# A nanobody against a Micrococcaceae excisionase family DNA binding protein

Target sequence: MRFMRLDDVAEELGVTVSLVRNLVKTGELPAIQVGGRGMWRVEREDFEQYIQRQREAAQAAAAKYREENDVELDA

Starting nanobody, numbered sequentially along its chain: EVQLVESGGGLVQPGGSLTLSCAASGFDSEDFDMAWYRQAPGKKRELVAFINVVNFTDYMDSVKGRFTISRDNAKNSVYLQMNSLRAEDTAVYYCAAGNDDIGFRSWGQGTLVTVSS

Every structure and binding outcome described here was predicted by computer, and none was measured.

## CDR2 and the target helix

The first design combined F56I+D58E in CDR2. The binder's Phe56 had rested against target Leu13, Ile51, Gln54 and Arg55, while its Asp58 touched target Ala62 and formed a salt bridge with Arg66. Computed binding hardly changed, so the starting design remained the incumbent. Ile56 exchanged target Leu13 for Ala58, and Glu58 traded the salt bridge for a hydrogen bond to target Gln59.

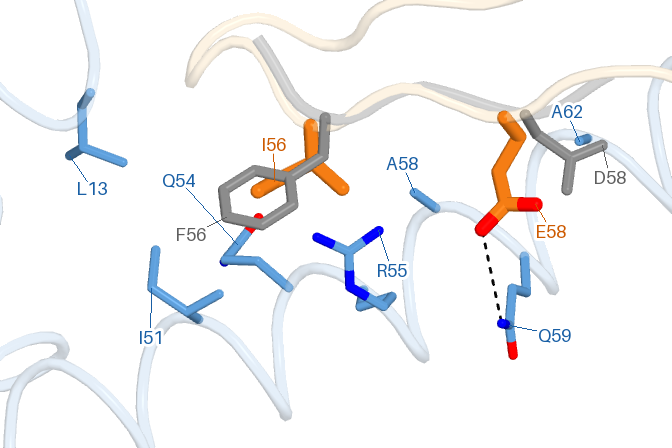
F56I+D58E near target Leu13, Ala58 and Gln59, with old side chains gray, new ones orange and target residues blue. Throughout, dashed lines are the polar contacts of just the one model drawn; a bond that most other predictions lack is treated as absent in the text.

Next came S29I+F56I, pairing the same replacement of Phe56 with a change at CDR1's Ser29, which had no stable contact. This design was predicted to bind better and became the incumbent. Ile56 lay against target Ile51, Gln54, Arg55 and Ala58, while Ile29 found no partner. A compact branched side chain may suit that helical surface, although neither substitution was tested alone.

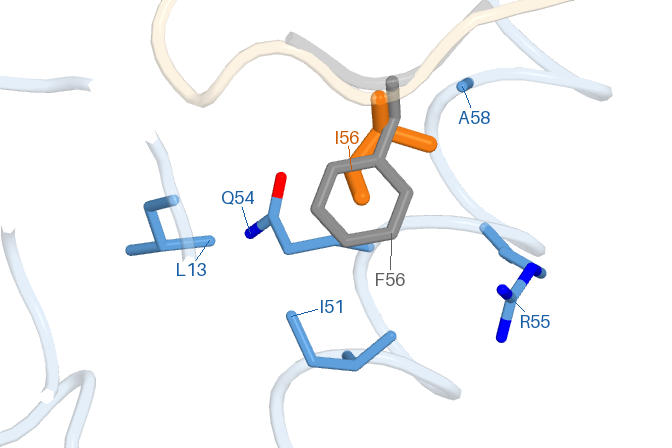
F56I among target Leu13, Ile51, Gln54, Arg55 and Ala58.

D33L+I56V+D58R altered that new isoleucine, Asp33 with its hydrogen bond to target Tyr65, and Asp58 with its salt bridge. Predicted affinity decreased sharply, and the nanobody could not be placed reliably. Repulsion between Arg58 and target Arg66 was one plausible cause.

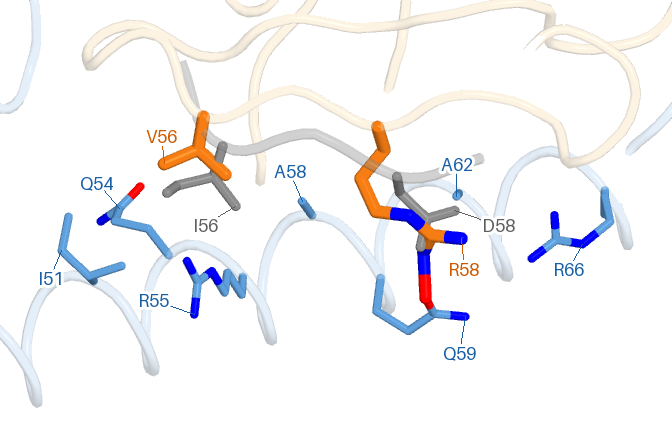
D58R and I56V beside target Ile51, Arg55, Ala62 and Arg66.

In V54F+F104L, the binder's Val54 had touched target Gln54, and its Phe104 target Tyr65. The pair came out far behind in the prediction, with no dependable binding geometry. Crowding at one site or lost aromatic packing at the other could have been responsible.

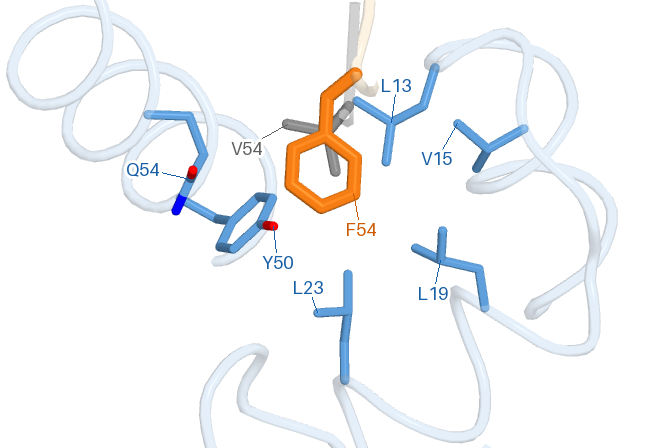
V54F near target Leu13, Leu19, Tyr50 and Gln54.

D58E+R105S lengthened the aspartate paired with target Arg66 and removed a CDR3 arginine that grazed target Glu72. Computed binding went down. Glu58 again bonded to target Gln59 at the expense of the salt bridge, and binder Trp107 lost target Leu73; either loss might have mattered.

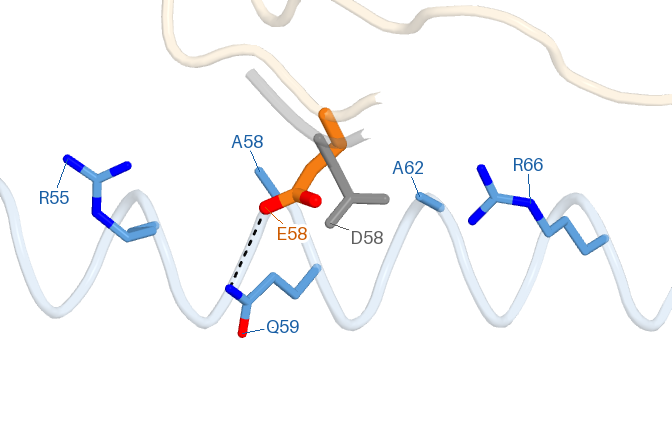
D58E with target Ala58, Gln59, Ala62 and Arg66.

F50I+D58K replaced the same aspartate along with Phe50, whose ring covered target Ala58, Ala61 and Tyr65. The combination was predicted to be strongly deleterious. No trustworthy complex emerged, perhaps because a positive charge again sat near target Arg66.

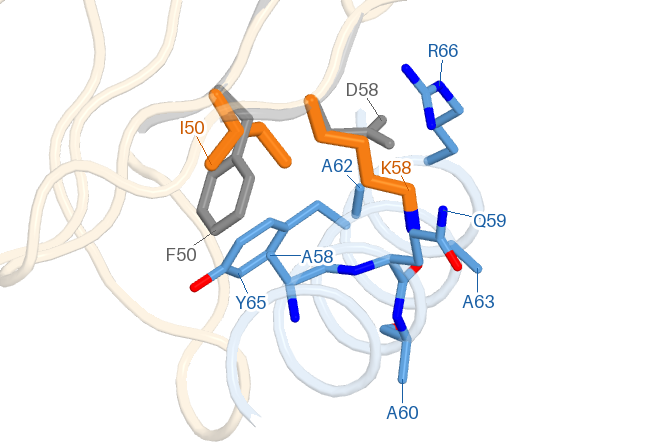
D58K and F50I laid onto the earlier pose, near target Ala58, Ala62, Tyr65 and Arg66.

## The loops facing target Tyr65 and Gly14

D33R+V53K+Y59F changed Asp33, the hydrogen-bond partner of target Tyr65, and two peripheral residues: Val53 brushed target Val15 and Leu19, and Tyr59 brushed target Arg66. This design was predicted to bind worse. Arg33 kept the hydrogen bond, and packing on target Leu13 and Leu19 grew, but the backbone of binder Asp100 lost its bond to Tyr65. These mixed changes offered no clear explanation.

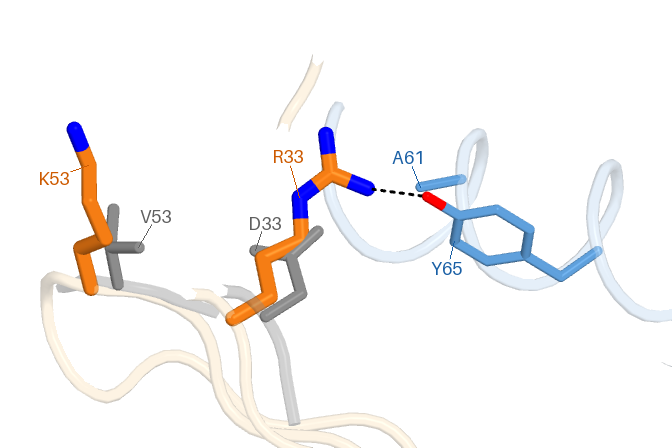
V53K and D33R, shown with target Ala61 and Tyr65.

N55D+I56L+D100G reached both ends of the site. Asn55 had hydrogen-bonded to the backbone of target Leu13 and Gly14, Ile56 had lain along the helix, and Asp100's backbone had bonded to target Lys64 and Tyr65. Computed binding went down steeply, leaving the pose uncertain. Aspartate lacks asparagine's side-chain hydrogen-bond donor, and glycine may have loosened CDR3.

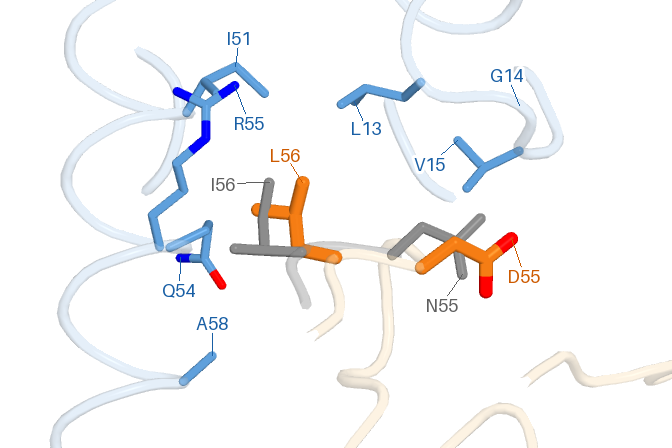
I56L and N55D near target Leu13, Gly14, Ile51 and Gln54.

N55R+I56L changed the same backbone-binding asparagine and helix-facing isoleucine while sparing CDR3. It too came out far behind in the prediction, without a credible pose. The CDR2 changes alone were thus enough here, possibly because the fit required a short amide, though the leucine common to both designs could also have been at fault.

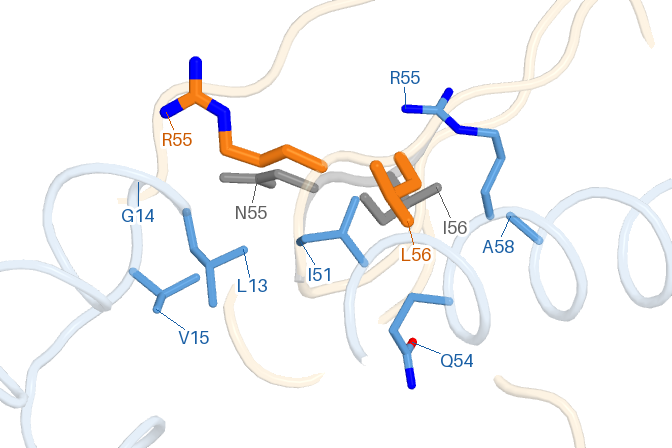
I56L and N55R near target Leu13, Gly14, Val15 and Arg55.

D33Y+N99A+G103R surrounded target Tyr65, which Asp33 had hydrogen-bonded and Asn99 and Gly103 had only skimmed. Predicted affinity decreased. Tyr33 and Arg103 both pressed against the ring, and Arg103 formed a salt bridge with target Glu68. These gains apparently did not repay the lost hydrogen bonds from Asp33 and Asp100 to that tyrosine, or Trp107's lost contact with target Leu73.

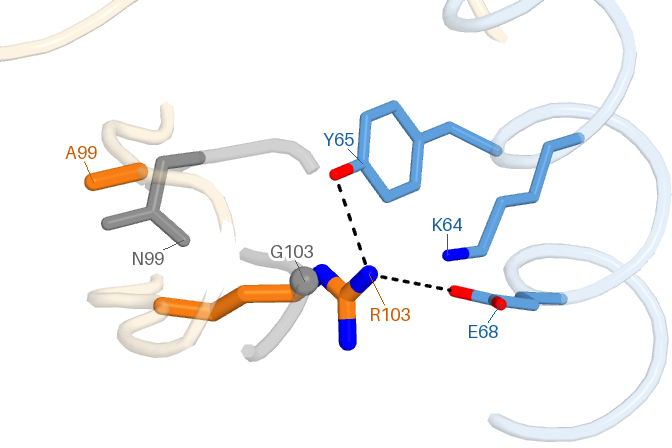
G103R and N99A near target Lys64, Tyr65 and Glu68, with the old binder laid onto the new pose.

## Around target Gln54, Arg66 and Glu72

V53I+R105T involved two glancing contacts, Val53 with target Val15 and Leu19, and Arg105 with target Glu72. The pair was predicted to be neutral, and the incumbent stayed. Ile53 remained marginal, Thr105 made no lasting contact, and Trp107 left target Leu73, suggesting that this last contact was dispensable.

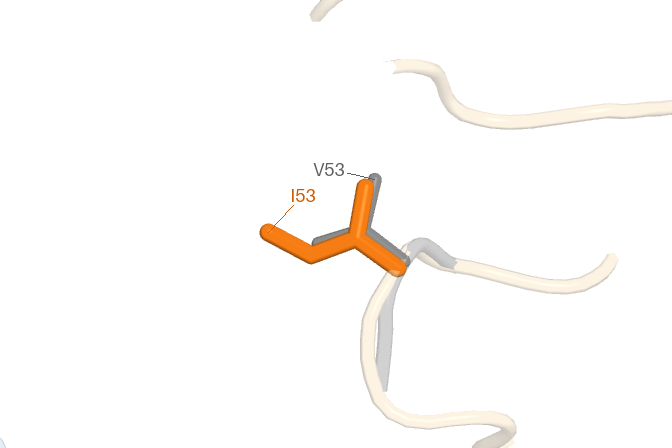
V53I, with no target residue close enough to be drawn.

D58E+R105T combined that threonine with replacement of the aspartate bridging to target Arg66. This time computed binding went down. Glu58 met target Ala58 and Gln59 but neither Ala62 nor Arg66. Since R105T had been tolerated alongside V53I, the glutamate was the likelier cause.

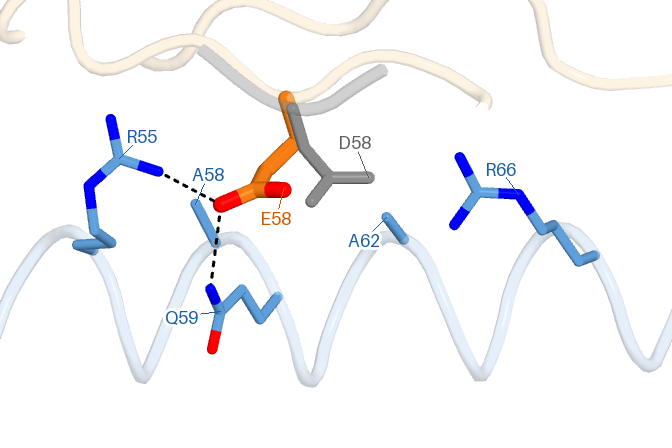
D58E beside target Arg55, Ala58, Gln59, Ala62 and Arg66.

N52D+D58N moved a negative charge within CDR2, where Asn52 had hydrogen-bonded to target Gln54 and Asp58 had paired with target Arg66. The design came out behind in the prediction. Both interactions disappeared, as did Val54's packing against target Gln54, and new packing on target Ala62 and Tyr65 seemingly could not compensate.

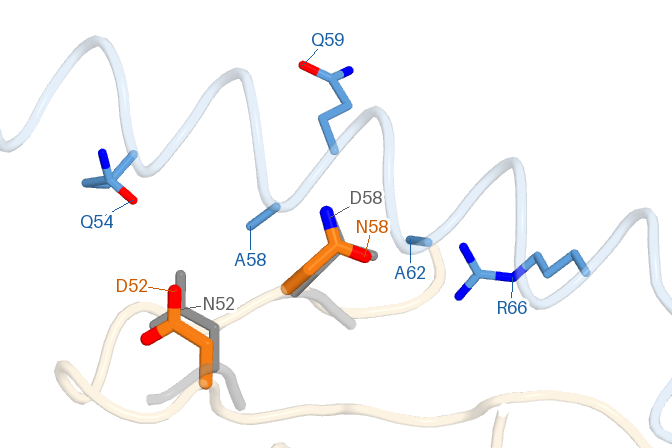
D58N and N52D with target Gln54, Ala62 and Arg66.

V54L+N99V+R105H enlarged the valine resting on target Gln54 and changed two residues in faint contact with target Tyr65 and Glu72. It was predicted to be deleterious. Leu54 additionally reached target Leu19 and Tyr50, but Val99 and His105 held nothing, and Asn52 lost its bond to target Gln54. Extra bulk may have displaced that neighbour.

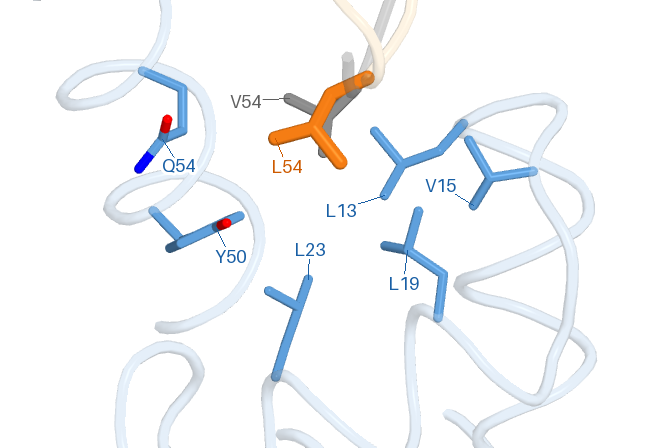
V54L among target Leu13, Leu19, Tyr50 and Gln54.

N52L+D58Q+F104Q replaced the partners of target Gln54, Arg66 and Tyr65, respectively. Predicted affinity decreased greatly, and no reliable arrangement was found. Disturbing a hydrogen bond, a salt bridge and aromatic packing together was probably too much.

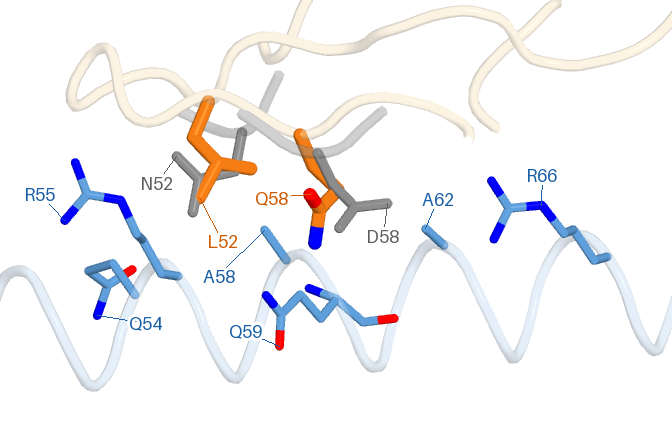
D58Q and N52L near target Gln54, Gln59 and Arg66.

## The helix face from target Ala58 to Tyr65

F50L+D58V put aliphatic side chains in place of the ring over target Ala58, Ala61 and Tyr65 and the aspartate beside target Ala62 and Arg66. Computed binding went up, and both substitutions joined the incumbent. Leu50 settled against target Ala62, and Val58 against target Ala58, Gln59 and Ala62. Framework Tyr37 and Leu47 gained hydrogen bonds to the target backbone, and Val54 reached target Leu13. A snug nonpolar fit on this alanine-rich face may have outweighed the salt bridge.

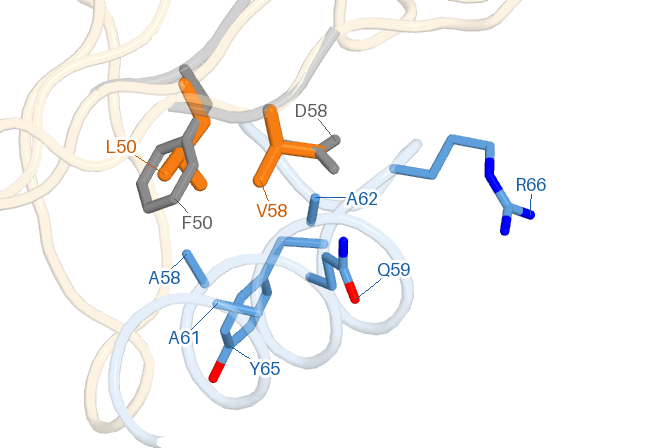
D58V and F50L against target Ala58, Ala61, Ala62 and Tyr65.

F32H+D33N+G98L changed three residues that had no stable target contact in this new incumbent. The design came out ahead in the prediction and was carried forward. His32 stayed unengaged, but Asn33 hydrogen-bonded to target Tyr65 and Leu98 leaned on it. The pose shifted: framework Lys44 reached target Leu73 and Arg45 bonded to target Asn69, while backbone-mediated bonds involving binder Tyr37, Leu47 and Asp100 were lost. Enclosing the tyrosine and engaging the framework plausibly both helped.

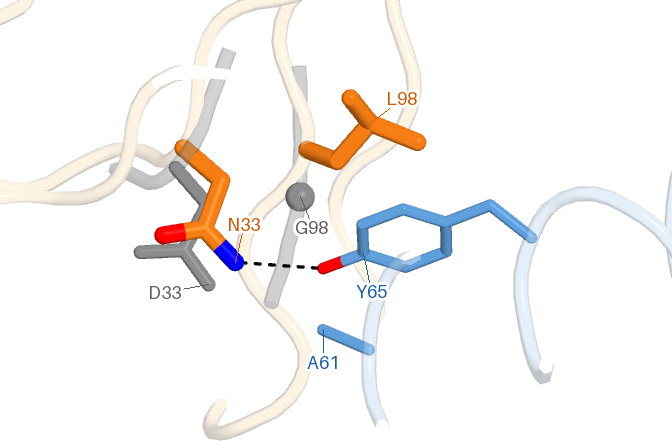
D33N and G98L beside target Ala61 and Tyr65.

V54I+L98V enlarged Val54, which touched target Leu13 and Gln54, and shortened the leucine on target Tyr65. It was predicted to bind worse. Ile54 added target Tyr50 and Val98 still reached Tyr65, yet several framework contacts with target Asn69 and Leu73 vanished. Small size changes may have tilted the nanobody.

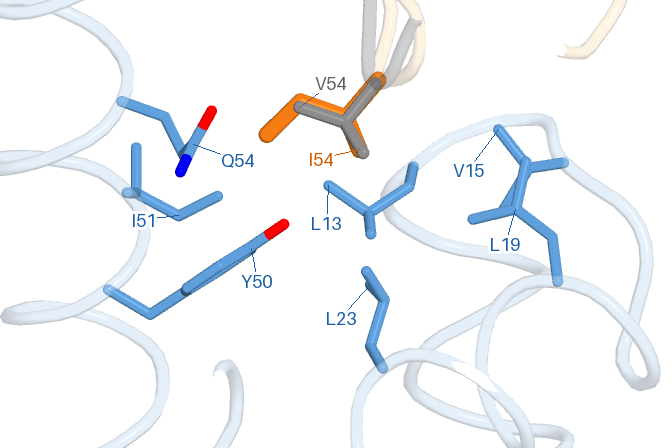
V54I near target Leu13, Tyr50, Ile51 and Gln54.

L50I+V58Y+L98D altered the nonpolar residues covering the target helix from Ala58 to Tyr65. Computed binding went far down. In a shifted pose, Ile50 met target Ala58 and Ala62, and Tyr58 bonded to target Gln59, but Asp98 had no steady partner. Binder Asn33 lost its bond to target Tyr65, and framework packing on Asn69 and Leu73 went too. Charge beside the target's aromatic ring and bulk against its helix were both plausible causes.

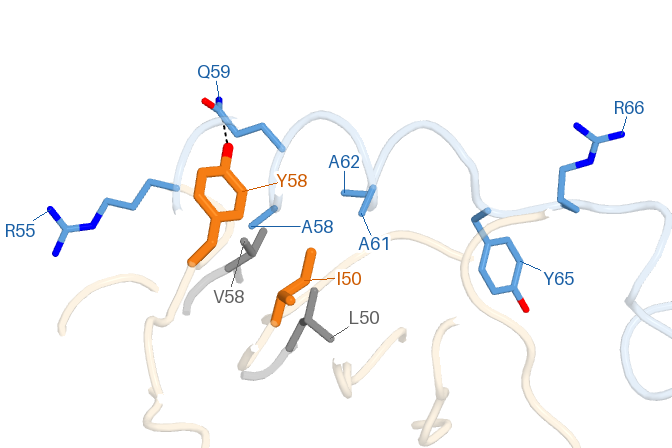
V58Y and L50I with target Ala58, Gln59, Ala62 and Tyr65.

## The whole interface

The best design carried S29I+F32H+D33N+F50L+F56I+D58V+G98L. It was predicted to bind far better than the start, with a confidently modelled interface.

Final sequence: EVQLVESGGGLVQPGGSLTLSCAASGFDIEDHNMAWYRQAPGKKRELVALINVVNITVYMDSVKGRFTISRDNAKNSVYLQMNSLRAEDTAVYYCAALNDDIGFRSWGQGTLVTVSS

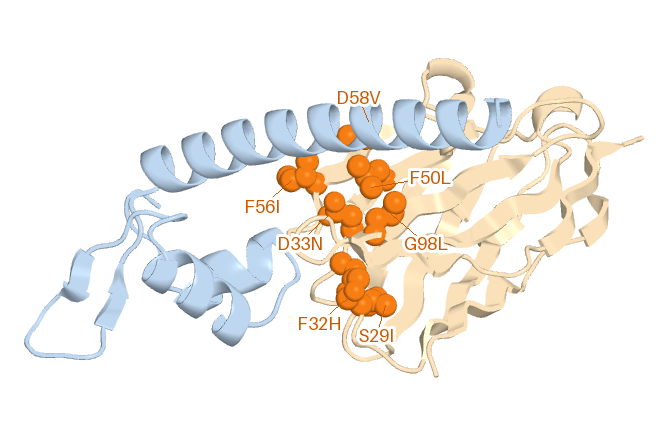
The final complex, with the target pale blue, the binder pale orange and side chains that differ from the start as orange spheres.

The predictions favored modest aliphatic side chains along the target helix, namely binder Leu50, Ile56 and Val58. Around target Tyr65, they favored packing from Leu98 with hydrogen bonds from Asn33 and Asp100. At one end, small Val54 sat between two short amides, Asn52 bonding to target Gln54 and Asn55 to the backbone of target Leu13 and Gly14. At the other, framework Tyr37 and Arg45 held target Asn69, while positively charged Lys44, Arg45 and Arg105 paired with target Asp70, Glu72 and Glu68.

Designs fared worse in the predictions when they enlarged binder position 54, replaced Asn52 or Asn55, put a positive charge or a ring at 58, or shortened or charged Leu98. Because substitutions always came in groups, each preference remained an inference, but together they pointed to close nonpolar packing on the helix with hydrogen bonds preserved on either side.